Mutating a nanobody against RecX

The binder covers a mostly helical surface of RecX, a regulatory protein from Pseudomonadota. The patch includes the beginning of the target chain, a helix bearing a tryptophan and several polar side chains, and the edge of a later helix. All structures and binding outcomes here are computed predictions, and none comes from an experiment.

Target sequence: MNLLARREHSRWELLRKLRRRFSDDQLLATELQRLTNENLQSDERYAQSYAWQRSGRGYGPLRVRQEMRERGLSDSEIASAFDNVELDWFALATEAFHKKFGDPAPVDLKEKARRIRFMQYRGFSAEHYQHLVDD

Starting nanobody: QVQLQESGGGLVQAGGSLRLSCAASGRTSSINAMGWFRQAPGTEREFVAAIQWSVRSTYYADSVKGRFTISIDKAKNTVYLQMNSLKPEDTAVYYCAADLEDSDDLAFSYWGQGTQVTVSS

A model of the two together, with the target as the first chain:
Amino acid sequence: MNLLARREHSRWELLRKLRRRFSDDQLLATELQRLTNENLQSDERYAQSYAWQRSGRGYGPLRVRQEMRERGLSDSEIASAFDNVELDWFALATEAFHKKFGDPAPVDLKEKARRIRFMQYRGFSAEHYQHLVDD
Amino acid sequence: QVQLQESGGGLVQAGGSLRLSCAASGRTSSINAMGWFRQAPGTEREFVAAIQWSVRSTYYADSVKGRFTISIDKAKNTVYLQMNSLKPEDTAVYYCAADLEDSDDLAFSYWGQGTQVTVSS
């Protein structure tokens, strides 16, 4: 219960964290079902909150989608979350770029490639950041 | 370290409005997001609304969408919650929270003391 007081959890995350308290598999399954039935747990709400909060930390949609898959969310849950949480990926990419590099300026080809690699590592697609690296 | 101080709670009639404030102090340059949670007696604390510090993207619980508006004033390091069309079920202690962590847990780690909101019928 206290786990859900601070943020949403996926069913997978709750299973992992509750294992410490409920070593019996049957008791663990019962507790997970109770939380879902009481609407305290929802993978849909988890997906939306994950996308929103992770993007606020400077990560782009490609990385956030991959992280959500690794946490057991289905492709349909991920797509629905992105449809329901209206994120301005252009603004988020610009903020991530400015935090790392400052204002855009012409740079040599080696530095331009380094900047592109950073934006790709953060999970932004070229359409979100190309205006920050074009001459 | 971030310290959070809420204000603006009180008693209001159903259908009325209140505006909550939360001033942040300390290491405020590290804030990724701020938000509001609430807890009524005998219930678990629940999410209400949050806002990304940098680009001001907002996120609301379904129960408050269209009635509550979260906003920030970066110059004052303050987050606000404008609560309109209040209902008795909105009665709770409202907590300000801040996200400064970069862990995959994504929990809000810093909390205020809370401010009471009471909505009478």
């Amino acid at each position: 219960m206290n786990l859900l007081a601070r943020r949403e959890h996926s069913r997978w995350e709750l299973l992992r964290k509750l294992r410490r308290r409920f070593s019996d598999d049957q008791l663990l399954a019962t507790e997970l079902q109770r939380l879902t039935n009481e609407n305290l747990q929802s993978d849909e709400r988890y997906a939306q909150s994950y996308a929103w909060q992770r993007s606020g930390r400077g990560y782009g949609p490609l990385r956030v989608r991959q992280e959500m898959r690794e946490r057991g969310l289905s492709d349909s849950e991920i797509a629905s979350a992105f449809d329901n949480v209206e994120l301005d990926w252009f603004a988020l990419a610009t903020e991530a770029f400015h935090k790392k590099f400052g204002d855009p300026a012409p740079v040599d080809l080696k530095e331009k490639a380094r900047r592109i690699r950073f934006m790709q590592y953060r999970g932004f697609s070229a359409e979100h950041y190309q205006h920050l690296v074009d001459d | 370290q971030v310290q959070l101080q809420e204000s603006g709670g009180g008693l209001v009639q159903a259908g009325g409005s209140l505006r909550l404030s939360c001033a942040a102090s300390g290491r405020t340059s590290s804030i990724n997001a701020m938000g509001w949670f609430r807890q009524a007696p005998g219930t678990e604390r629940e999410f209400v609304a949050a806002i990304q510090w940098s680009v001001r993207s907002t996120y609301y619980a379904d129960s408050v969408k269209g009635r509550f508006t979260i906003s920030i004033d970066k110059a004052k390091n303050t987050v606000y919650l404008q609560m309109n069309s209040l209902k008795p079920e909105d009665t709770a202690v409202y907590y300000c929270a801040a996200d400064l962590e970069d862990s995959d847990d994504l929990a809000f780690s810093y909390w205020g003391q809370g401010t009471q909101v009471t909505v009478s019928s």

Numbering is sequential along each chain and follows no antibody scheme. At the start, the binder's CDR2 loop lies around target W52 and reaches A91, L92 and E95. Its CDR3 loop meets target Y50, Q53, R54 and R57, as well as R6 and R7. Each variant is made from the running best, initially this starting design, and compared with it.

1. Q: Does Q52→Y/V55→W/T58→I qualify as a gain in predicted binding? A: It doesn't; predicted binding falls sharply, and no reliable pose emerges. In CDR2, binder Q52 had hydrogen-bonded to target S55 and the W52 backbone, V55 had rested on target A91 and L92, and T58 had only grazed the target. Two large rings may crowd this loop, though neither is tested alone.

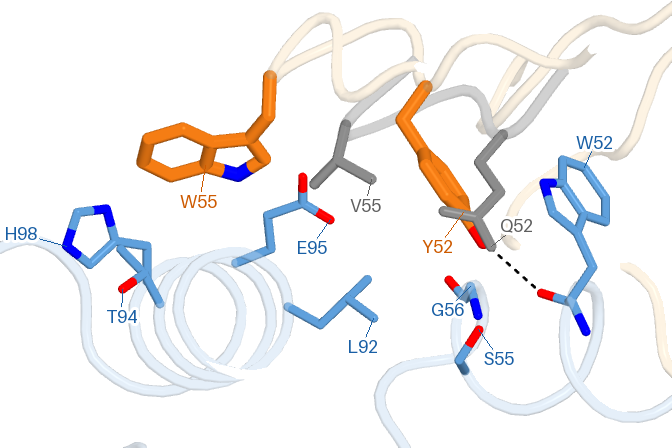
Binder Q52→Y/V55→W near target W52, S55, G56 and L92, with old side chains gray, new ones orange and target residues blue. The close-ups each come from a single predicted structure, whose polar contacts are dashed; the discussion ignores those that don't recur across predictions.

2. Q: Would D104→N hurt the binder's grip? A: No, it is predicted to improve it. Binder D104, in CDR3, had no consistent partner, whereas asparagine hydrogen-bonds to target R54. A neutral amide of similar size may suit this spot better than a carboxylate, despite the arginine's positive charge. This variant becomes the running best.

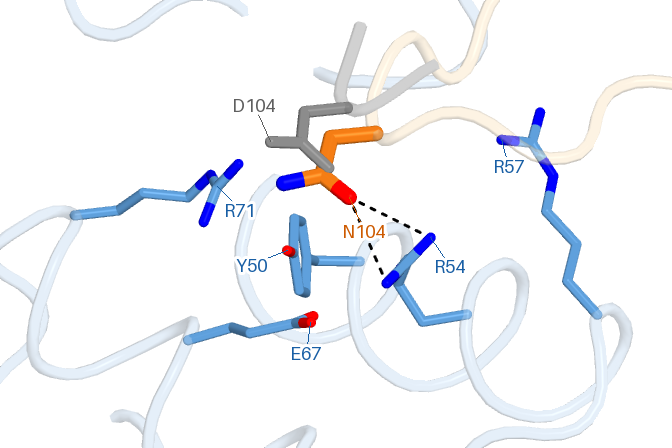
Binder D104→N near target Y50, R54 and R57.

3. Q: Would Y59→N/D99→W/N104→G tighten or loosen the grip? A: Loosen it greatly, by prediction, leaving no dependable pose. Binder Y59, in CDR2, had covered target Q48, S49, W52 and V85. D99, in CDR3, had hydrogen-bonded to target Q53 and formed a salt bridge with R57. The variant removes that ring, that charge and the amide of N104, and any of these losses could matter.

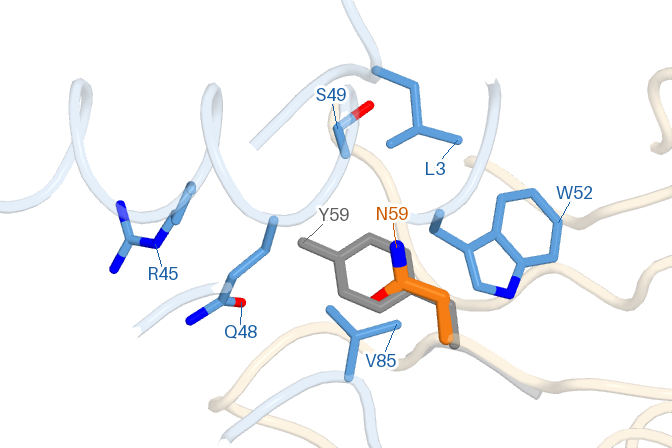
Binder Y59→N near target Q48, S49, W52 and V85.

4. Q: Does Q52→H/V55→I/S103→W leave predicted binding better or worse? A: Much worse. Binder H52 keeps the bond to the target W52 backbone but not to S55, and I55 still touches target A91 and L92. In CDR3, S103 had made backbone hydrogen bonds with target R54 and R57; tryptophan finds no stable contact, and neighboring N104 also loses its bond. Disturbance of CDR3 is a plausible cause.

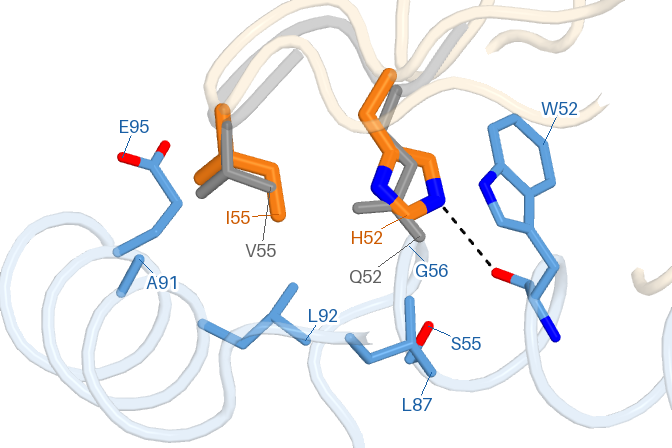
Binder Q52→H/V55→I near target W52, S55, A91 and L92.

5. Q: Claim: E101→D/F108→Q makes a better binder. Agree or disagree? A: Disagree; it is predicted to bind far worse. Either acid at binder position 101 just brushes target R57. F108 had lain against target Q53, while glutamine pairs backbone to backbone with target M1. The binder shifts, and its D99, N104 and D105 lose hydrogen bonds to target Q53, R54 and R57. New contacts at the chain's tip apparently cannot compensate.

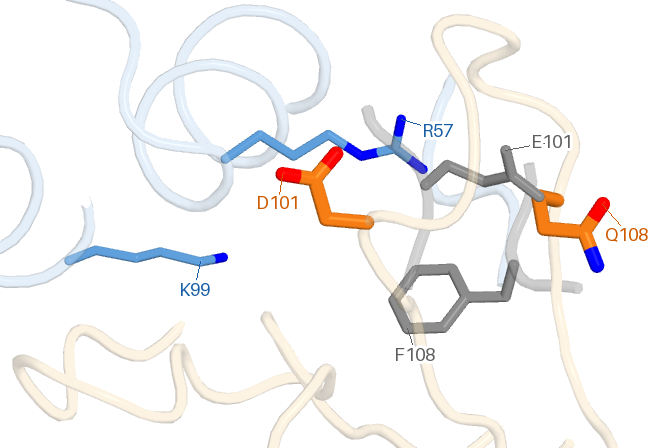
Binder E101→D/F108→Q, with the binders superimposed and target R57 and K99 drawn.

6. Q: Does Q52→E/D99→E/D105→K make the binder bind better? A: No, modelled binding is far worse, with no trustworthy pose. Binder position 52 gains a charge beside target W52, and the acid that paired with target R57 grows longer. D105, whose backbone bond also involved that arginine, turns positive and might repel it.

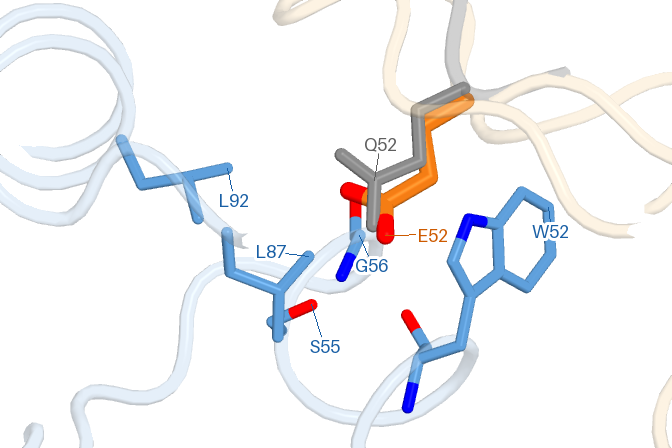
Binder Q52→E, overlaid on the earlier pose, near target W52, S55 and G56.

7. Q: Only gains in predicted binding count: does Y59→V/N104→W/F108→I qualify? A: It doesn't; predicted binding drops steeply. Binder V59 touches target M1 and W52 but gives up Q48, S49 and V85. W104 trades the bond to target R54 for contact with R71, I108 has no lasting partner, and D99 loses its bond to target Q53. Valine is probably too small to replace the ring, although the other mutations may contribute.

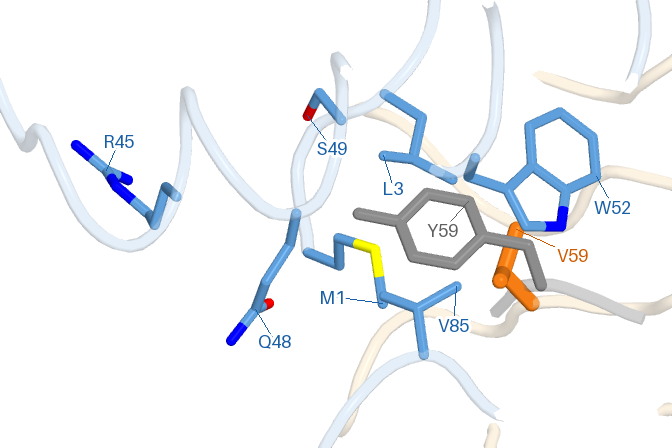
Binder Y59→V near target M1, Q48, S49, W52 and V85.

8. Q: Would N32→A/Y59→F hurt the grip? A: No, the prediction improves. Binder A32, in CDR1, sits against target R57 as asparagine did. F59 keeps a ring on target Q48, S49 and W52, so tyrosine's hydrogen bond to Q48 looks dispensable. Binder E101 gains a salt bridge with target K99, while N104 loses its bond to target R54, which is evidently not essential. Neither mutation can be credited alone, and both are carried forward.

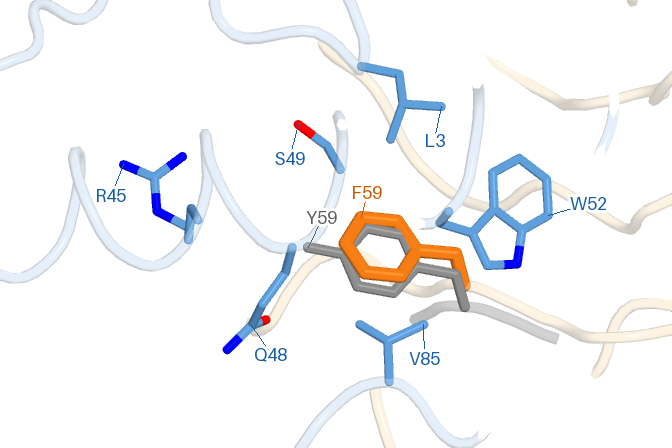
Binder Y59→F near target Q48, S49 and W52.

9. Q: Would Q52→V/F59→N tighten or loosen the grip? A: Loosen it severely in the model, which settles on no convincing pose. Valine's side chain cannot make the hydrogen bonds of binder Q52, and asparagine lacks the broad face of F59. Both original residues touched target W52, so the variant probably undermines that contact from two directions.

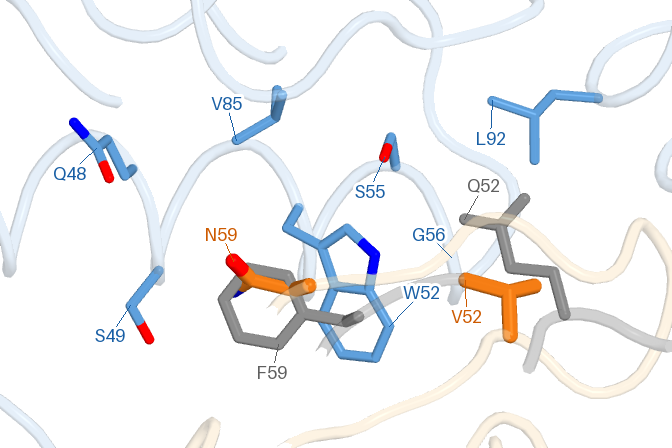
Binder Q52→V/F59→N near target Q48, S49, W52 and S55.

10. Q: Does F59→Y/S103→Q/L106→V leave predicted binding better or worse? A: Worse. Binder Y59 regains its bond to target Q48, and Q103 preserves the backbone bond with target R57. In CDR3, V106 still touches target Y50 and adds R54, but lacks leucine's backbone bond with Q53. That loss may matter, as may reversing one of the mutations from variant 8.

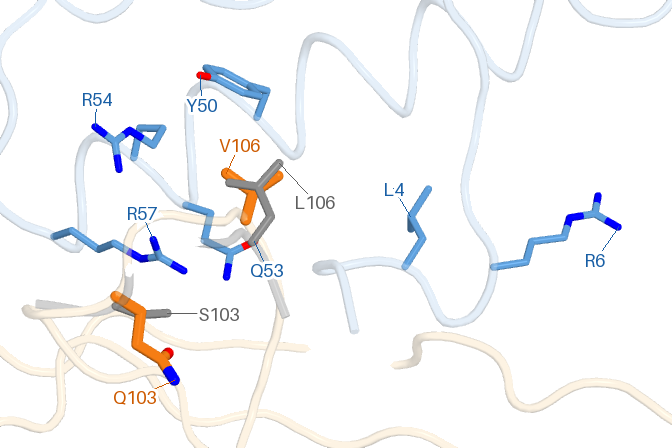
Binder S103→Q/L106→V near target Y50, Q53, R54 and R57.

11. Q: Claim: Q52→H makes a better binder. Agree or disagree? A: Disagree; predicted binding is about equal. Binder H52 hydrogen-bonds to the backbone of target W52 and G56 and lies against S55, while binder S54 gains a bond to target E95. Histidine seems a fair substitute for glutamine, which points to the other two mutations as the trouble in variant 4. The running best keeps Q52.

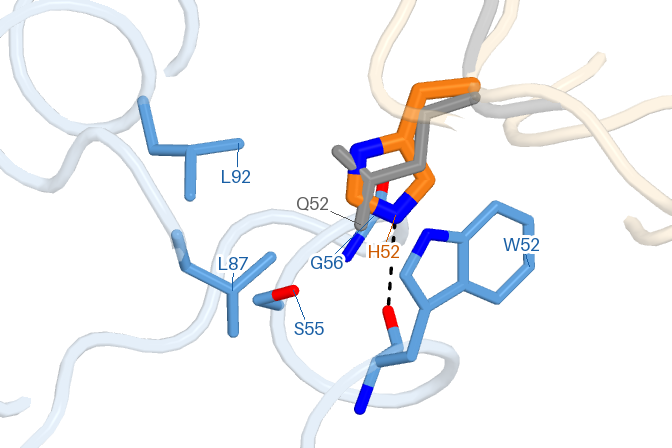
Binder Q52→H near target W52, S55 and G56.

12. Q: Does A33→V/Q52→S/D99→A make the binder bind better? A: No, computed binding is much worse, and the pose is unresolved. Binder A33, in CDR1, had sat against target W52, where valine may crowd it. Serine probably falls short of glutamine's partners, and alanine cannot replace the bonds from binder D99 to target Q53 and R57.

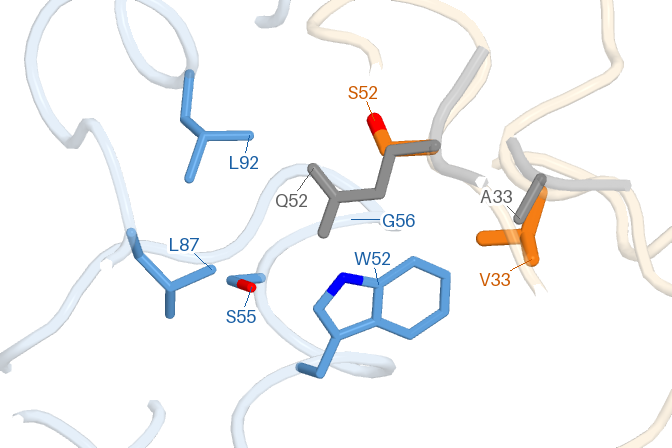
Binder A33→V/Q52→S near target W52, S55 and G56.

13. Q: Does S57→N/L106→I/F108→Y count as a predicted gain? A: It doesn't; predicted binding goes down. In CDR2, binder N57 touches target L87 in place of serine's hydrogen bond to W52. Y108 moves from target L3 to Q53, and framework F47 also leaves L3. Binder I106 keeps its backbone bond and touches more of the target, including R7, Y46 and R54, but the broader contact apparently does not offset the losses.

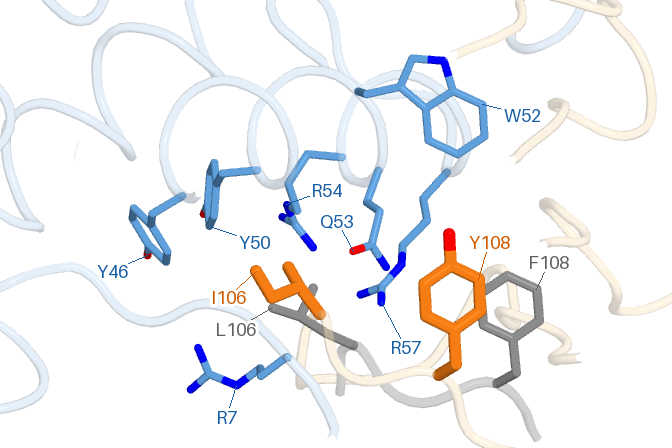
Binder L106→I/F108→Y near target Y46, Y50, Q53 and R54.

14. Q: Would A50→W/V55→F/E101→D hurt the grip? A: Yes, it is predicted to weaken it greatly, and no credible pose is found. Binder A50, in CDR2, had touched target W52, and V55 had met target A91 and L92; large rings may not fit either place. Shortening E101 could also break its salt bridge with target K99.

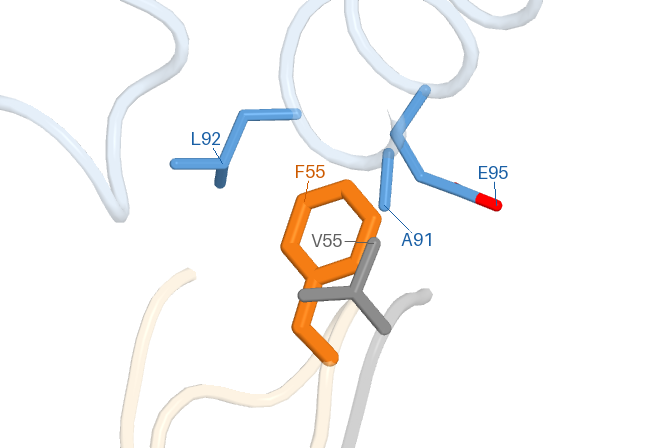
Binder V55→F near target A91, L92 and E95.

15. Q: Would A50→G/Q52→H/S57→T tighten or loosen the grip? A: Tighten it, by prediction. Binder G50 now only skims target W52, H52 adds a further hydrogen bond to that tryptophan, and T57 makes a backbone bond with it. Binder S54 and V55 gain contact with target E95, and F59 with target V85. Since histidine alone was neutral, the gain probably needs G50 or T57, perhaps to let CDR2 settle closer. All three join the running best.

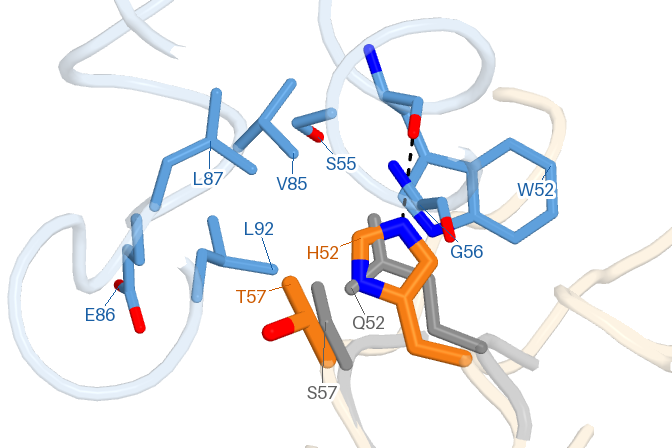
Binder Q52→H/S57→T near target W52, S55 and G56.

16. Q: Does V55→Y/D105→P leave predicted binding better or worse? A: Far worse. Binder Y55 keeps target A91 and L92 but loses E95. P105 exchanges the backbone bond with target R57 for one with Q53, while binder S103 and N104 bond to R57. The contacts do not readily explain so large a drop; ring bulk or proline's rigidity may be responsible.

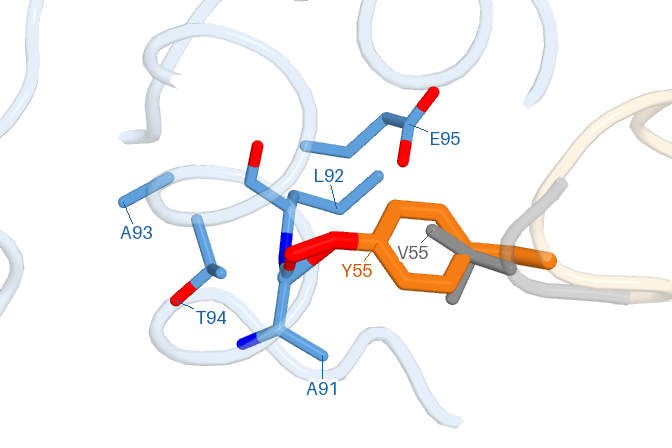
Binder V55→Y near target A91, L92 and E95.

The best design overall is variant 15, carrying N32→A/A50→G/Q52→H/S57→T/Y59→F/D104→N. It is predicted to bind far better than the start, with a confidently modelled interface.

Final sequence: QVQLQESGGGLVQAGGSLRLSCAASGRTSSIAAMGWFRQAPGTEREFVAGIHWSVRTTFYADSVKGRFTISIDKAKNTVYLQMNSLKPEDTAVYYCAADLEDSNDLAFSYWGQGTQVTVSS

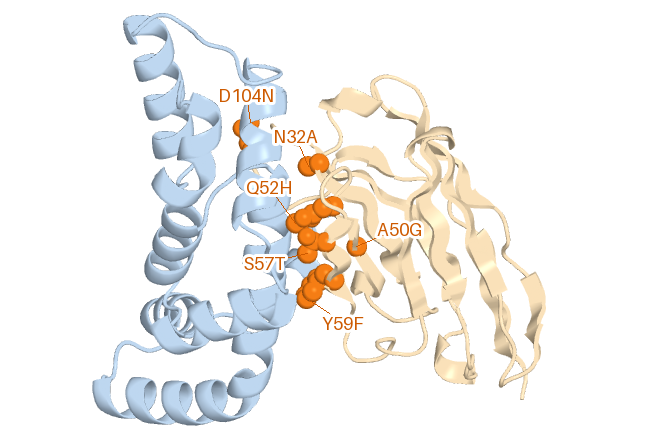
The final complex, with the target pale blue, the binder pale orange and side chains that differ from the start as orange spheres.

What does this target want? Around target W52, the predictions favor small residues at binder positions 33 and 50, histidine or glutamine at 52 to hydrogen-bond with the target backbone, and threonine or serine at 57. They favor an aromatic ring at binder 59, with phenylalanine sufficient, and a compact valine at 55 against target A91 and L92.

Along target Y50, Q53 and R57, they favor binder D99 for its hydrogen bond and salt bridge, L106 for packing, and S103 and D105 for backbone bonds. Asparagine is preferred to aspartate at binder 104, the only gain traced to a single mutation. Binder E101 meets target K99, while F108 and framework F37, R45, F47 and W111 cover target M1 and L3.

The predictions discourage enlarging binder 50 or 55, removing the ring at 59, and replacing D99, L106 or F108. These changes were always tried alongside others, so each warning is an inference from the pattern.